# Minibinder variants against a bacterial ACT domain-containing protein

Target, a bacterial ACT domain-containing protein: MEDKKKRIAVTVIGKDEVGIVAKVAAALAESNINIVDINQKILGDEFFAMTLFADRMNADLSLNEITVRLKDSVKGMSLEVTVQDLEVFQYMHRV

Starting binder: SNNLLRSLRRLINAGEKMEKVRQEVRKEVKEPDGDEYLVMEIAVAPRKSDKVGFYMPPVFKKAELSPAEIAEFDALYEQAKRIEEAKRQ

Structure prediction before any mutation:
Amino acid sequence: MEDKKKRIAVTVIGKDEVGIVAKVAAALAESNINIVDINQKILGDEFFAMTLFADRMNADLSLNEITVRLKDSVKGMSLEVTVQDLEVFQYMHRV
Amino acid sequence: SNNLLRSLRRLINAGEKMEKVRQEVRKEVKEPDGDEYLVMEIAVAPRKSDKVGFYMPPVFKKAELSPAEIAEFDALYEQAKRIEEAKRQ
């Protein structure tokens, strides 16, 4: 059987602080999750907003487990972290 | 416990407080697989620029939301539309 892509969208939103991207990327790498694309903006000089797309090469982690690991990586920062399965998005965002 | 709603609320509230930022918002309901999904697309840009930043819009499977969460989604949309209109001056 062909393996299907296991793509997720990670959203990180909140107060801009040094090191957010590095911490999140390291946590994803430690979880064997390959980053495909990163889009980030700093709005009004203080609001950090990031969406990244990644492939779950390790299919054994749940979205909740990934979320917990990512939240732990930015522990102590004023950030909201969410993870969504991109398969549903593919139906809604096809170009 | 809905992290997407919390994140959406923070984005809209932050956009309201930032004089230099504008948001353009659109609400949709989609049924790609027989289930209803609530979608709020938000484009964020500097107020004096036509350059637009992209967010991955939050997508909510309606069956997984409580009635209160659906009402919050709708209220957040109305708040974002009021902000968008107010900043169009």

Every structure and binding outcome described here was predicted by computation, and none was measured.

## The first helix and the target strand around Thr82

Step 1, N3P, had a positive predicted effect. Binder Asn3 had rested against target Thr82, and proline kept that contact, while binder Tyr55 gained a backbone hydrogen bond to target Asn39. Proline often suits the first turn of a helix and may have steadied this one. The variant became the parent, the design on which the next mutation was made and against which it was compared.

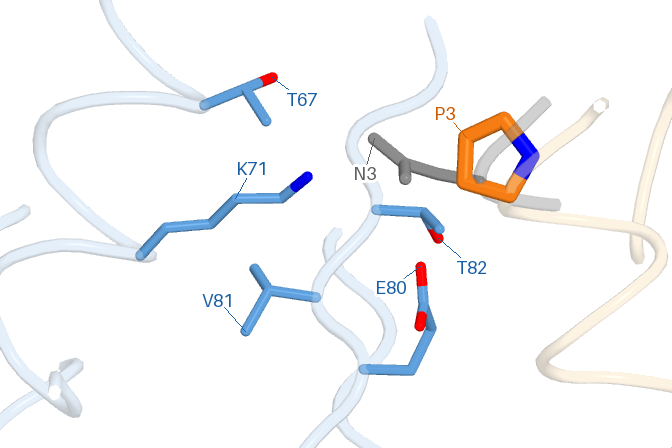
N3P near target Glu80, Val81 and Thr82, with the old side chain in gray, the new one in orange and target residues in blue. These views use one predicted model apiece and draw its polar contacts as dashes; the text follows the consensus of the predictions, so the two can differ.

In step 2, the predicted effect of R10F was negative. Binder Arg10 had only brushed a patch that included target Ile13, Phe47 and Glu80, yet with phenylalanine the binder could not be placed reliably. Removing a positive charge near the target's Glu80 is a plausible cause. Arg10 stayed.

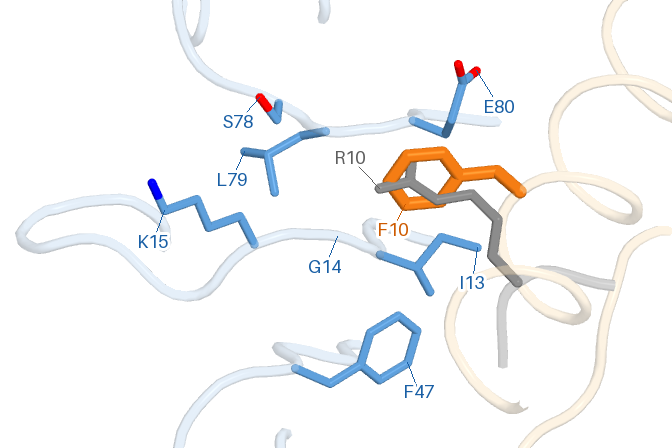
R10F beside target Ile13, Phe47 and Glu80.

P3I followed in step 3, with a negative predicted effect. Binder Pro3 had lain against target Thr82, whereas the isoleucine variant had no dependable binding arrangement. This suggests that proline's value lay in backbone shape more than in hydrophobicity, and it was retained.

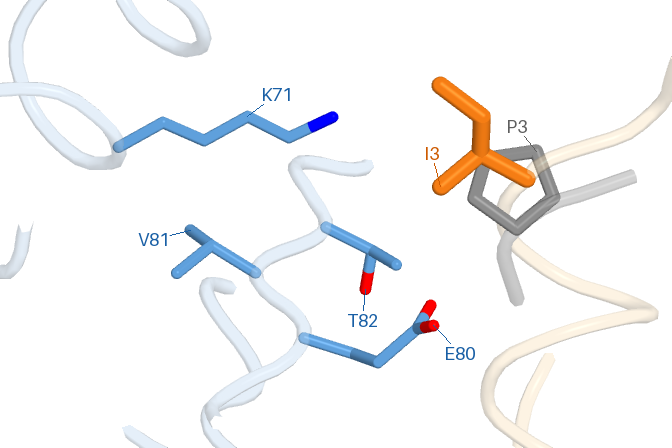
P3I near target Lys71, Glu80, Val81 and Thr82.

For L4H, step 4, the predicted effect was strongly negative. Binder Leu4 had touched target Thr82, and with histidine the modelled complex became uncertain. A flat, polar ring may be a poor substitute for leucine's aliphatic surface. The parent was unchanged.

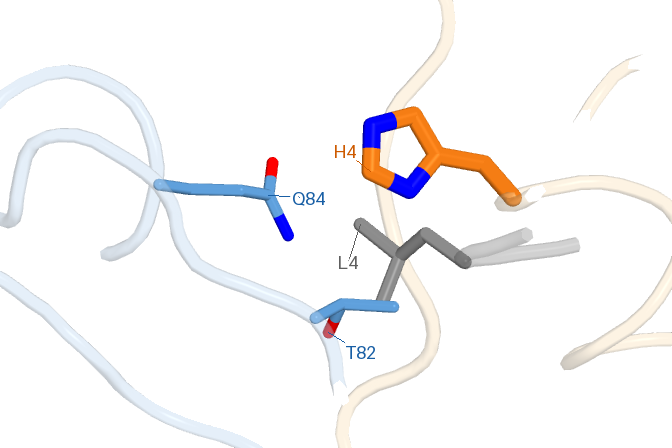
L4H beside target Thr82 and Gln84.

## The face of the target's sheet and its Lys41 edge

Step 5 introduced F54M, and its predicted effect was strongly negative. Phe54, on the binder's third strand, had nestled against target Asn39, Ala49, Met50 and Thr51. The methionine variant could not be positioned with confidence, perhaps because a flexible chain cannot fill that site as a rigid ring does. Phe54 was kept.

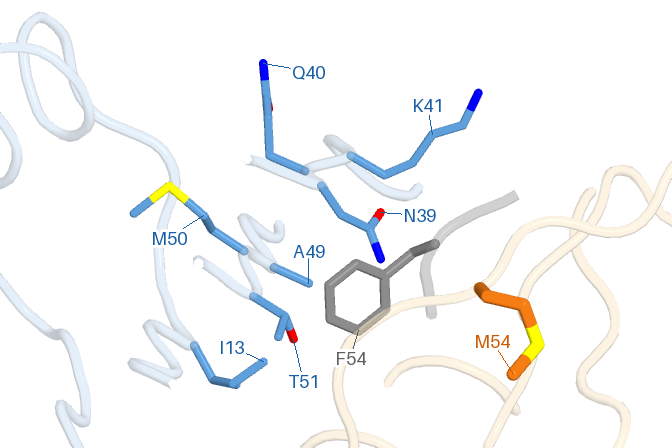
F54M laid onto the parent's pose, among target Asn39, Ala49, Met50 and Thr51.

S7D, in step 6, had a strongly negative predicted effect. Ser7, on the binder's first helix, had contacted target Ile13, and aspartate left no trustworthy complex to inspect. A carboxylate would probably be unwelcome between the target's hydrophobic Ile13 and acidic Glu80. The mutation was dropped.

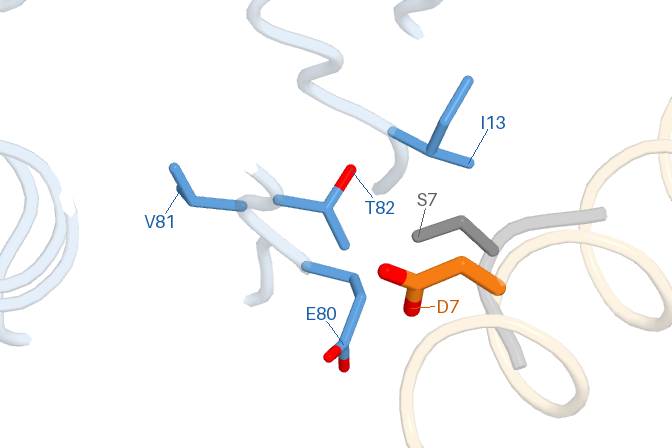
S7D laid onto the parent's pose, near target Ile13, Glu80 and Thr82.

With G53E in step 7, the predicted effect was strongly positive. Gly53, on the binder's third strand, had scarcely reached target Asn39. Glutamate lay along target Lys41 and formed a salt bridge with it, although binder Val44 lost contact with target Leu43. The charge pair likely explains the gain, and replacing a flexible glycine may also have firmed up the strand. The parent now carried N3P/G53E.

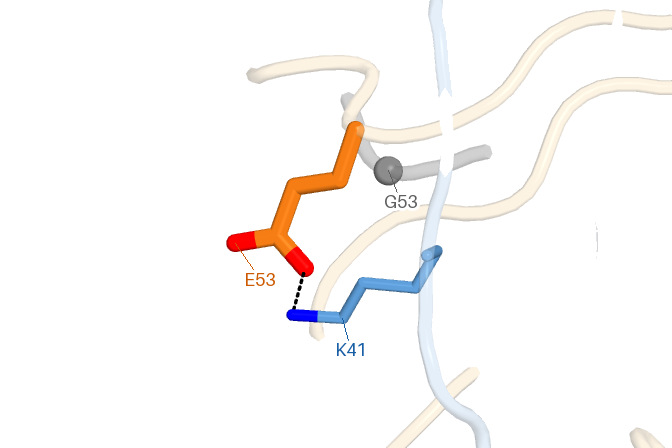
G53E beside target Lys41.

The predicted effect of S7A, step 8, was negative. Alanine kept serine's contact with target Ile13 and added target Glu80. Binder Met56 also reached target Ile13, but binder Phe54 drew away from target Gln40 and Lys41. That shift, or the loss of a hydroxyl capable of hydrogen bonding, may have outweighed the new packing. Alanine was not adopted.

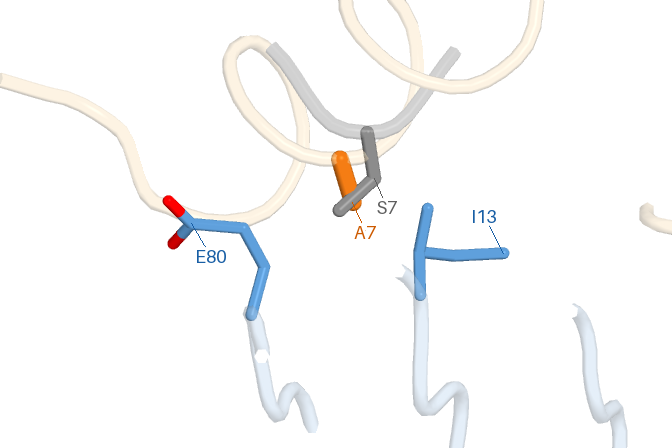
S7A near target Ile13 and Glu80.

## The target's C-terminal stretch, from Thr82 to Phe89

Step 9, P32F, produced a strongly negative predicted effect. Pro32, in a binder loop, had sat against target Val88 and Phe89, and phenylalanine held only the valine. Binder Pro57 gained a backbone hydrogen bond to target Gln84, while binder Leu4 lost its contact with that residue. The compact proline probably shaped the loop to fit the target's Phe89, and it remained in the parent.

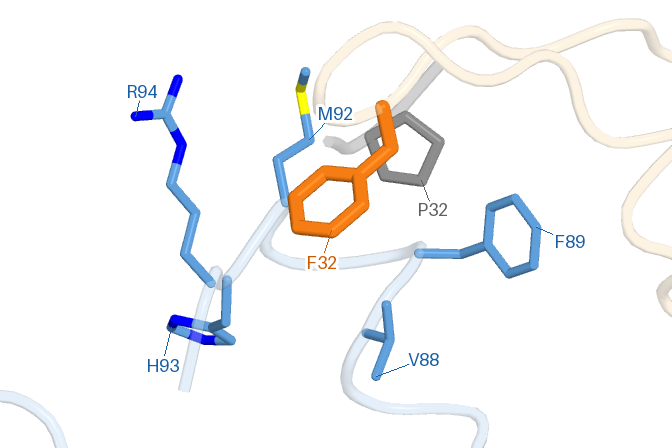
P32F near target Val88, Phe89 and Met92.

When step 10 made L4T, the predicted effect was strongly negative. In this parent, binder Leu4 spanned target Thr82 and Gln84. Threonine only grazed the target's Thr82, and binder Pro3 lost its hold there too. Being shorter, more polar and less suited to a helix, threonine seems to have loosened this end of the interface. Leucine stayed.

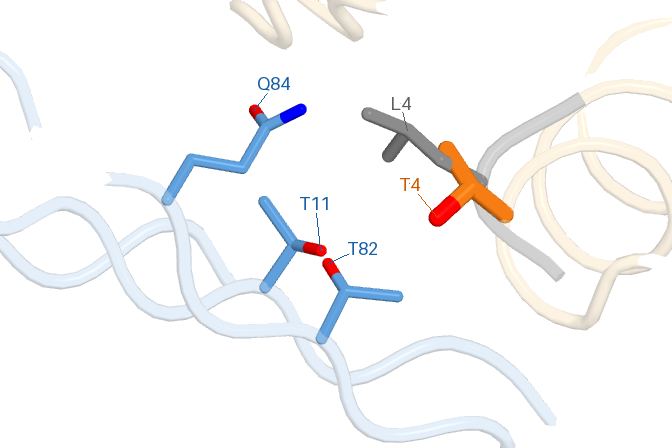
L4T near target Thr11, Thr82 and Gln84.

## Across the sheet, around target Ala49, Phe47 and Ile13

F54Y was step 11, and the predicted effect was strongly negative. Binder Phe54 had been cradled by target Asn39, Gln40, Lys41, Ala49, Met50 and Thr51. Adding just a hydroxyl left the binder without a reliable placement, which suggests that the site lacks room or a polar partner at the ring's tip. Tyrosine was set aside.

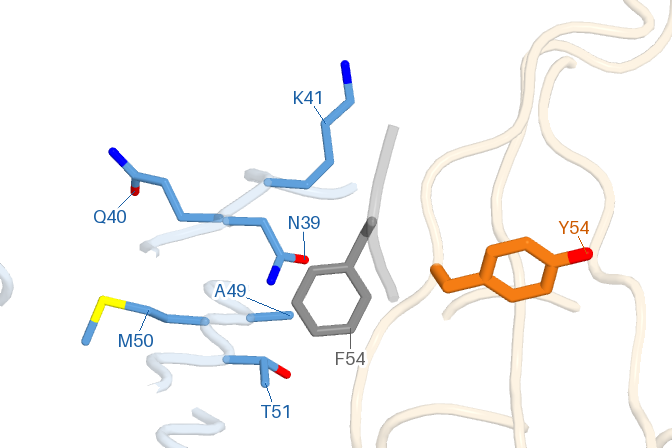
F54Y laid onto the parent's pose, among target Asn39, Lys41, Ala49 and Thr51.

In step 12, A14L had a strongly negative predicted effect. Ala14, on the binder's first helix, had touched target Phe47. Leucine kept that contact and added target Leu43, and binder Met56 met target Ile13. These added contacts do not explain the result, though crowding is possible. The parent kept Ala14.

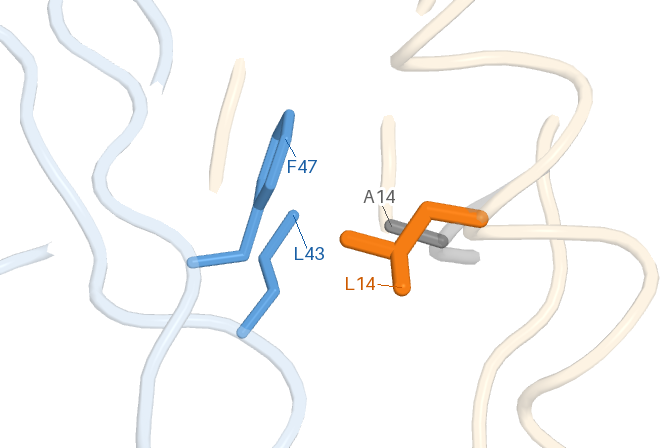
A14L beside target Leu43 and Phe47.

Step 13 brought S7Q, whose predicted effect was positive. Where serine had simply touched target Ile13, glutamine lay against target Thr11, Ile13, Glu80 and Thr82. It also hydrogen-bonded to the target's backbone at Thr11 and Glu80, and to its Thr82, although binder Phe54 lost contact with target Lys41. A long, neutral amide apparently reached polar partners that serine, alanine and aspartate could not satisfy. The parent became N3P/S7Q/G53E.

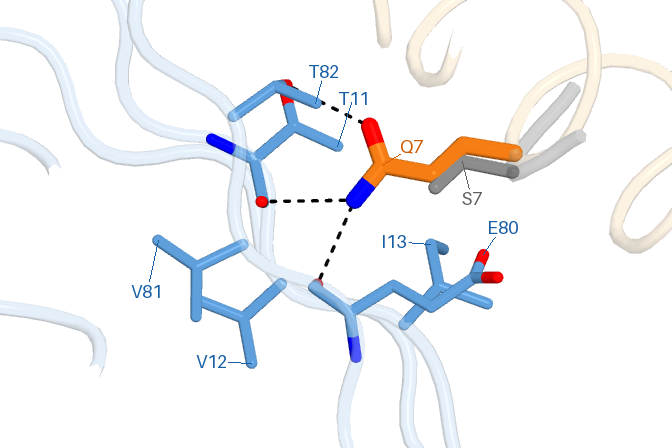
S7Q among target Thr11, Ile13, Glu80 and Thr82.

## The binder's third strand and the region of target Gln84

For P58A in step 14, the predicted effect was positive. Both proline and alanine at this third-strand position made only glancing contact with target Gln84, but binder Phe54 regained target Lys41. The local contacts offer no explanation, although removing proline may have let the strand relax. The mutation was carried forward.

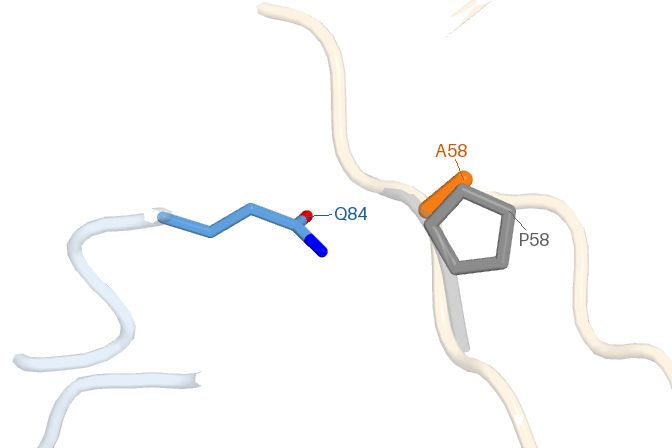
P58A beside target Gln84.

The predicted effect of Y55I, step 15, was about neutral. Binder Tyr55 had made backbone hydrogen bonds to target Asn39 and Thr51 and leaned on target Phe53. Of these, isoleucine kept only the bond to Thr51. Binder Pro57 gained contact with target Thr51, while binder Glu53 stopped packing against target Lys41. The aromatic ring thus appeared replaceable by another strand-favoring side chain, but the parent kept tyrosine.

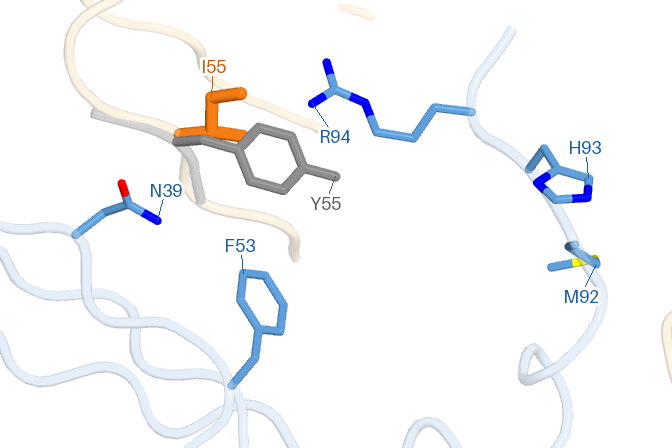
Y55I near target Asn39, Phe53 and Met92.

Step 16 repeated L4H on the updated parent, with a negative predicted effect. Binder Leu4 had contacted target Gln84, and this time histidine could be placed, touching target Thr82 as well. The wider contact brought no benefit, consistent with a preference for an aliphatic side chain. The mutations adopted since step 4 may together have softened the penalty. Leu4 was retained.

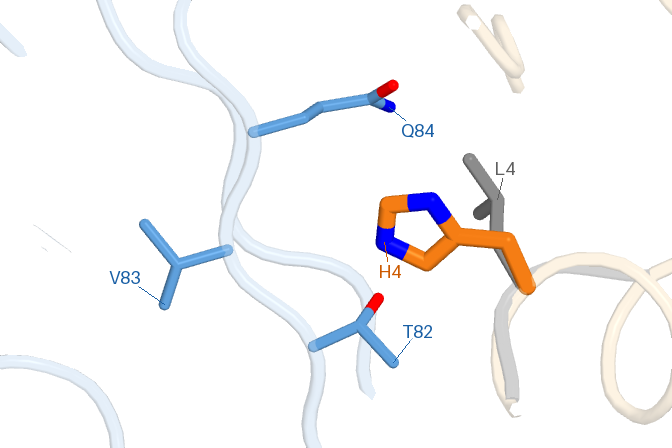
L4H near target Thr82, Val83 and Gln84.

Y55P, in step 17, had a strongly negative predicted effect. Tyrosine's backbone bonds to target Asn39 and Thr51 and its contact with target Phe53 disappeared, and proline merely skimmed target Val95. Binder Phe54 lost target Lys41 and Ala49, binder Arg10 shifted its packing from target Ile13 to Glu80, and binder Val44 regained target Leu43. Proline lacks a backbone NH and probably disrupted the pairing of binder and target strands. The parent stood.

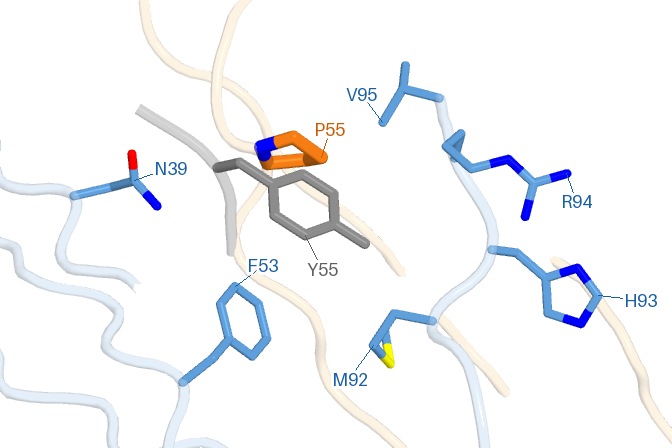
Y55P near target Asn39, Phe53 and Val95.

## The whole interface

The best design in the series was N3P/S7Q/G53E/P58A, and the combined predicted effect relative to the starting binder was strongly positive.

Its sequence: SNPLLRQLRRLINAGEKMEKVRQEVRKEVKEPDGDEYLVMEIAVAPRKSDKVEFYMPAVFKKAELSPAEIAEFDALYEQAKRIEEAKRQ

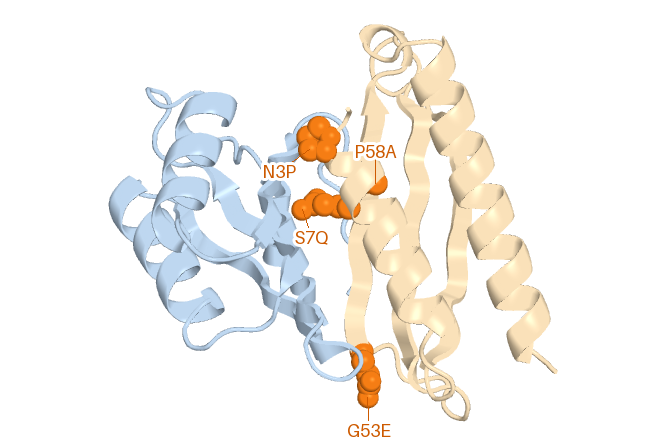
The final complex, with the target in pale blue, the binder in pale orange and the side chains changed by N3P/S7Q/G53E/P58A as orange spheres.

The predictions favor a binder whose third strand makes backbone hydrogen bonds to the target, from position 55 to target Asn39 and Thr51, and from Pro57 and Val59 to target Gln84. On that strand they favor glutamate at 53, opposite target Lys41, and phenylalanine at 54, where methionine and tyrosine both fared much worse. Binder position 55 accepted tyrosine or isoleucine but not proline, and alanine was preferred to proline at 58.

On the binder's first helix, they favor proline at 3 and leucine at 4, against target Thr82 and Gln84, and a neutral, hydrogen-bonding glutamine at 7. Arginine at 10 supplied a salt bridge to target Glu80 in the best design, as did the unvaried binder Arg6. A small alanine suited position 14 beside target Phe47, and proline suited loop position 32 against target Val88 and Phe89.

The predictions argue against histidine or threonine at binder position 4, aspartate or alanine at 7, and the bulky hydrophobic replacements tried at 3, 10, 14 and 32. Overall, they favor matched charges, well-placed hydrogen bonds and intact strand pairing over added hydrophobic bulk.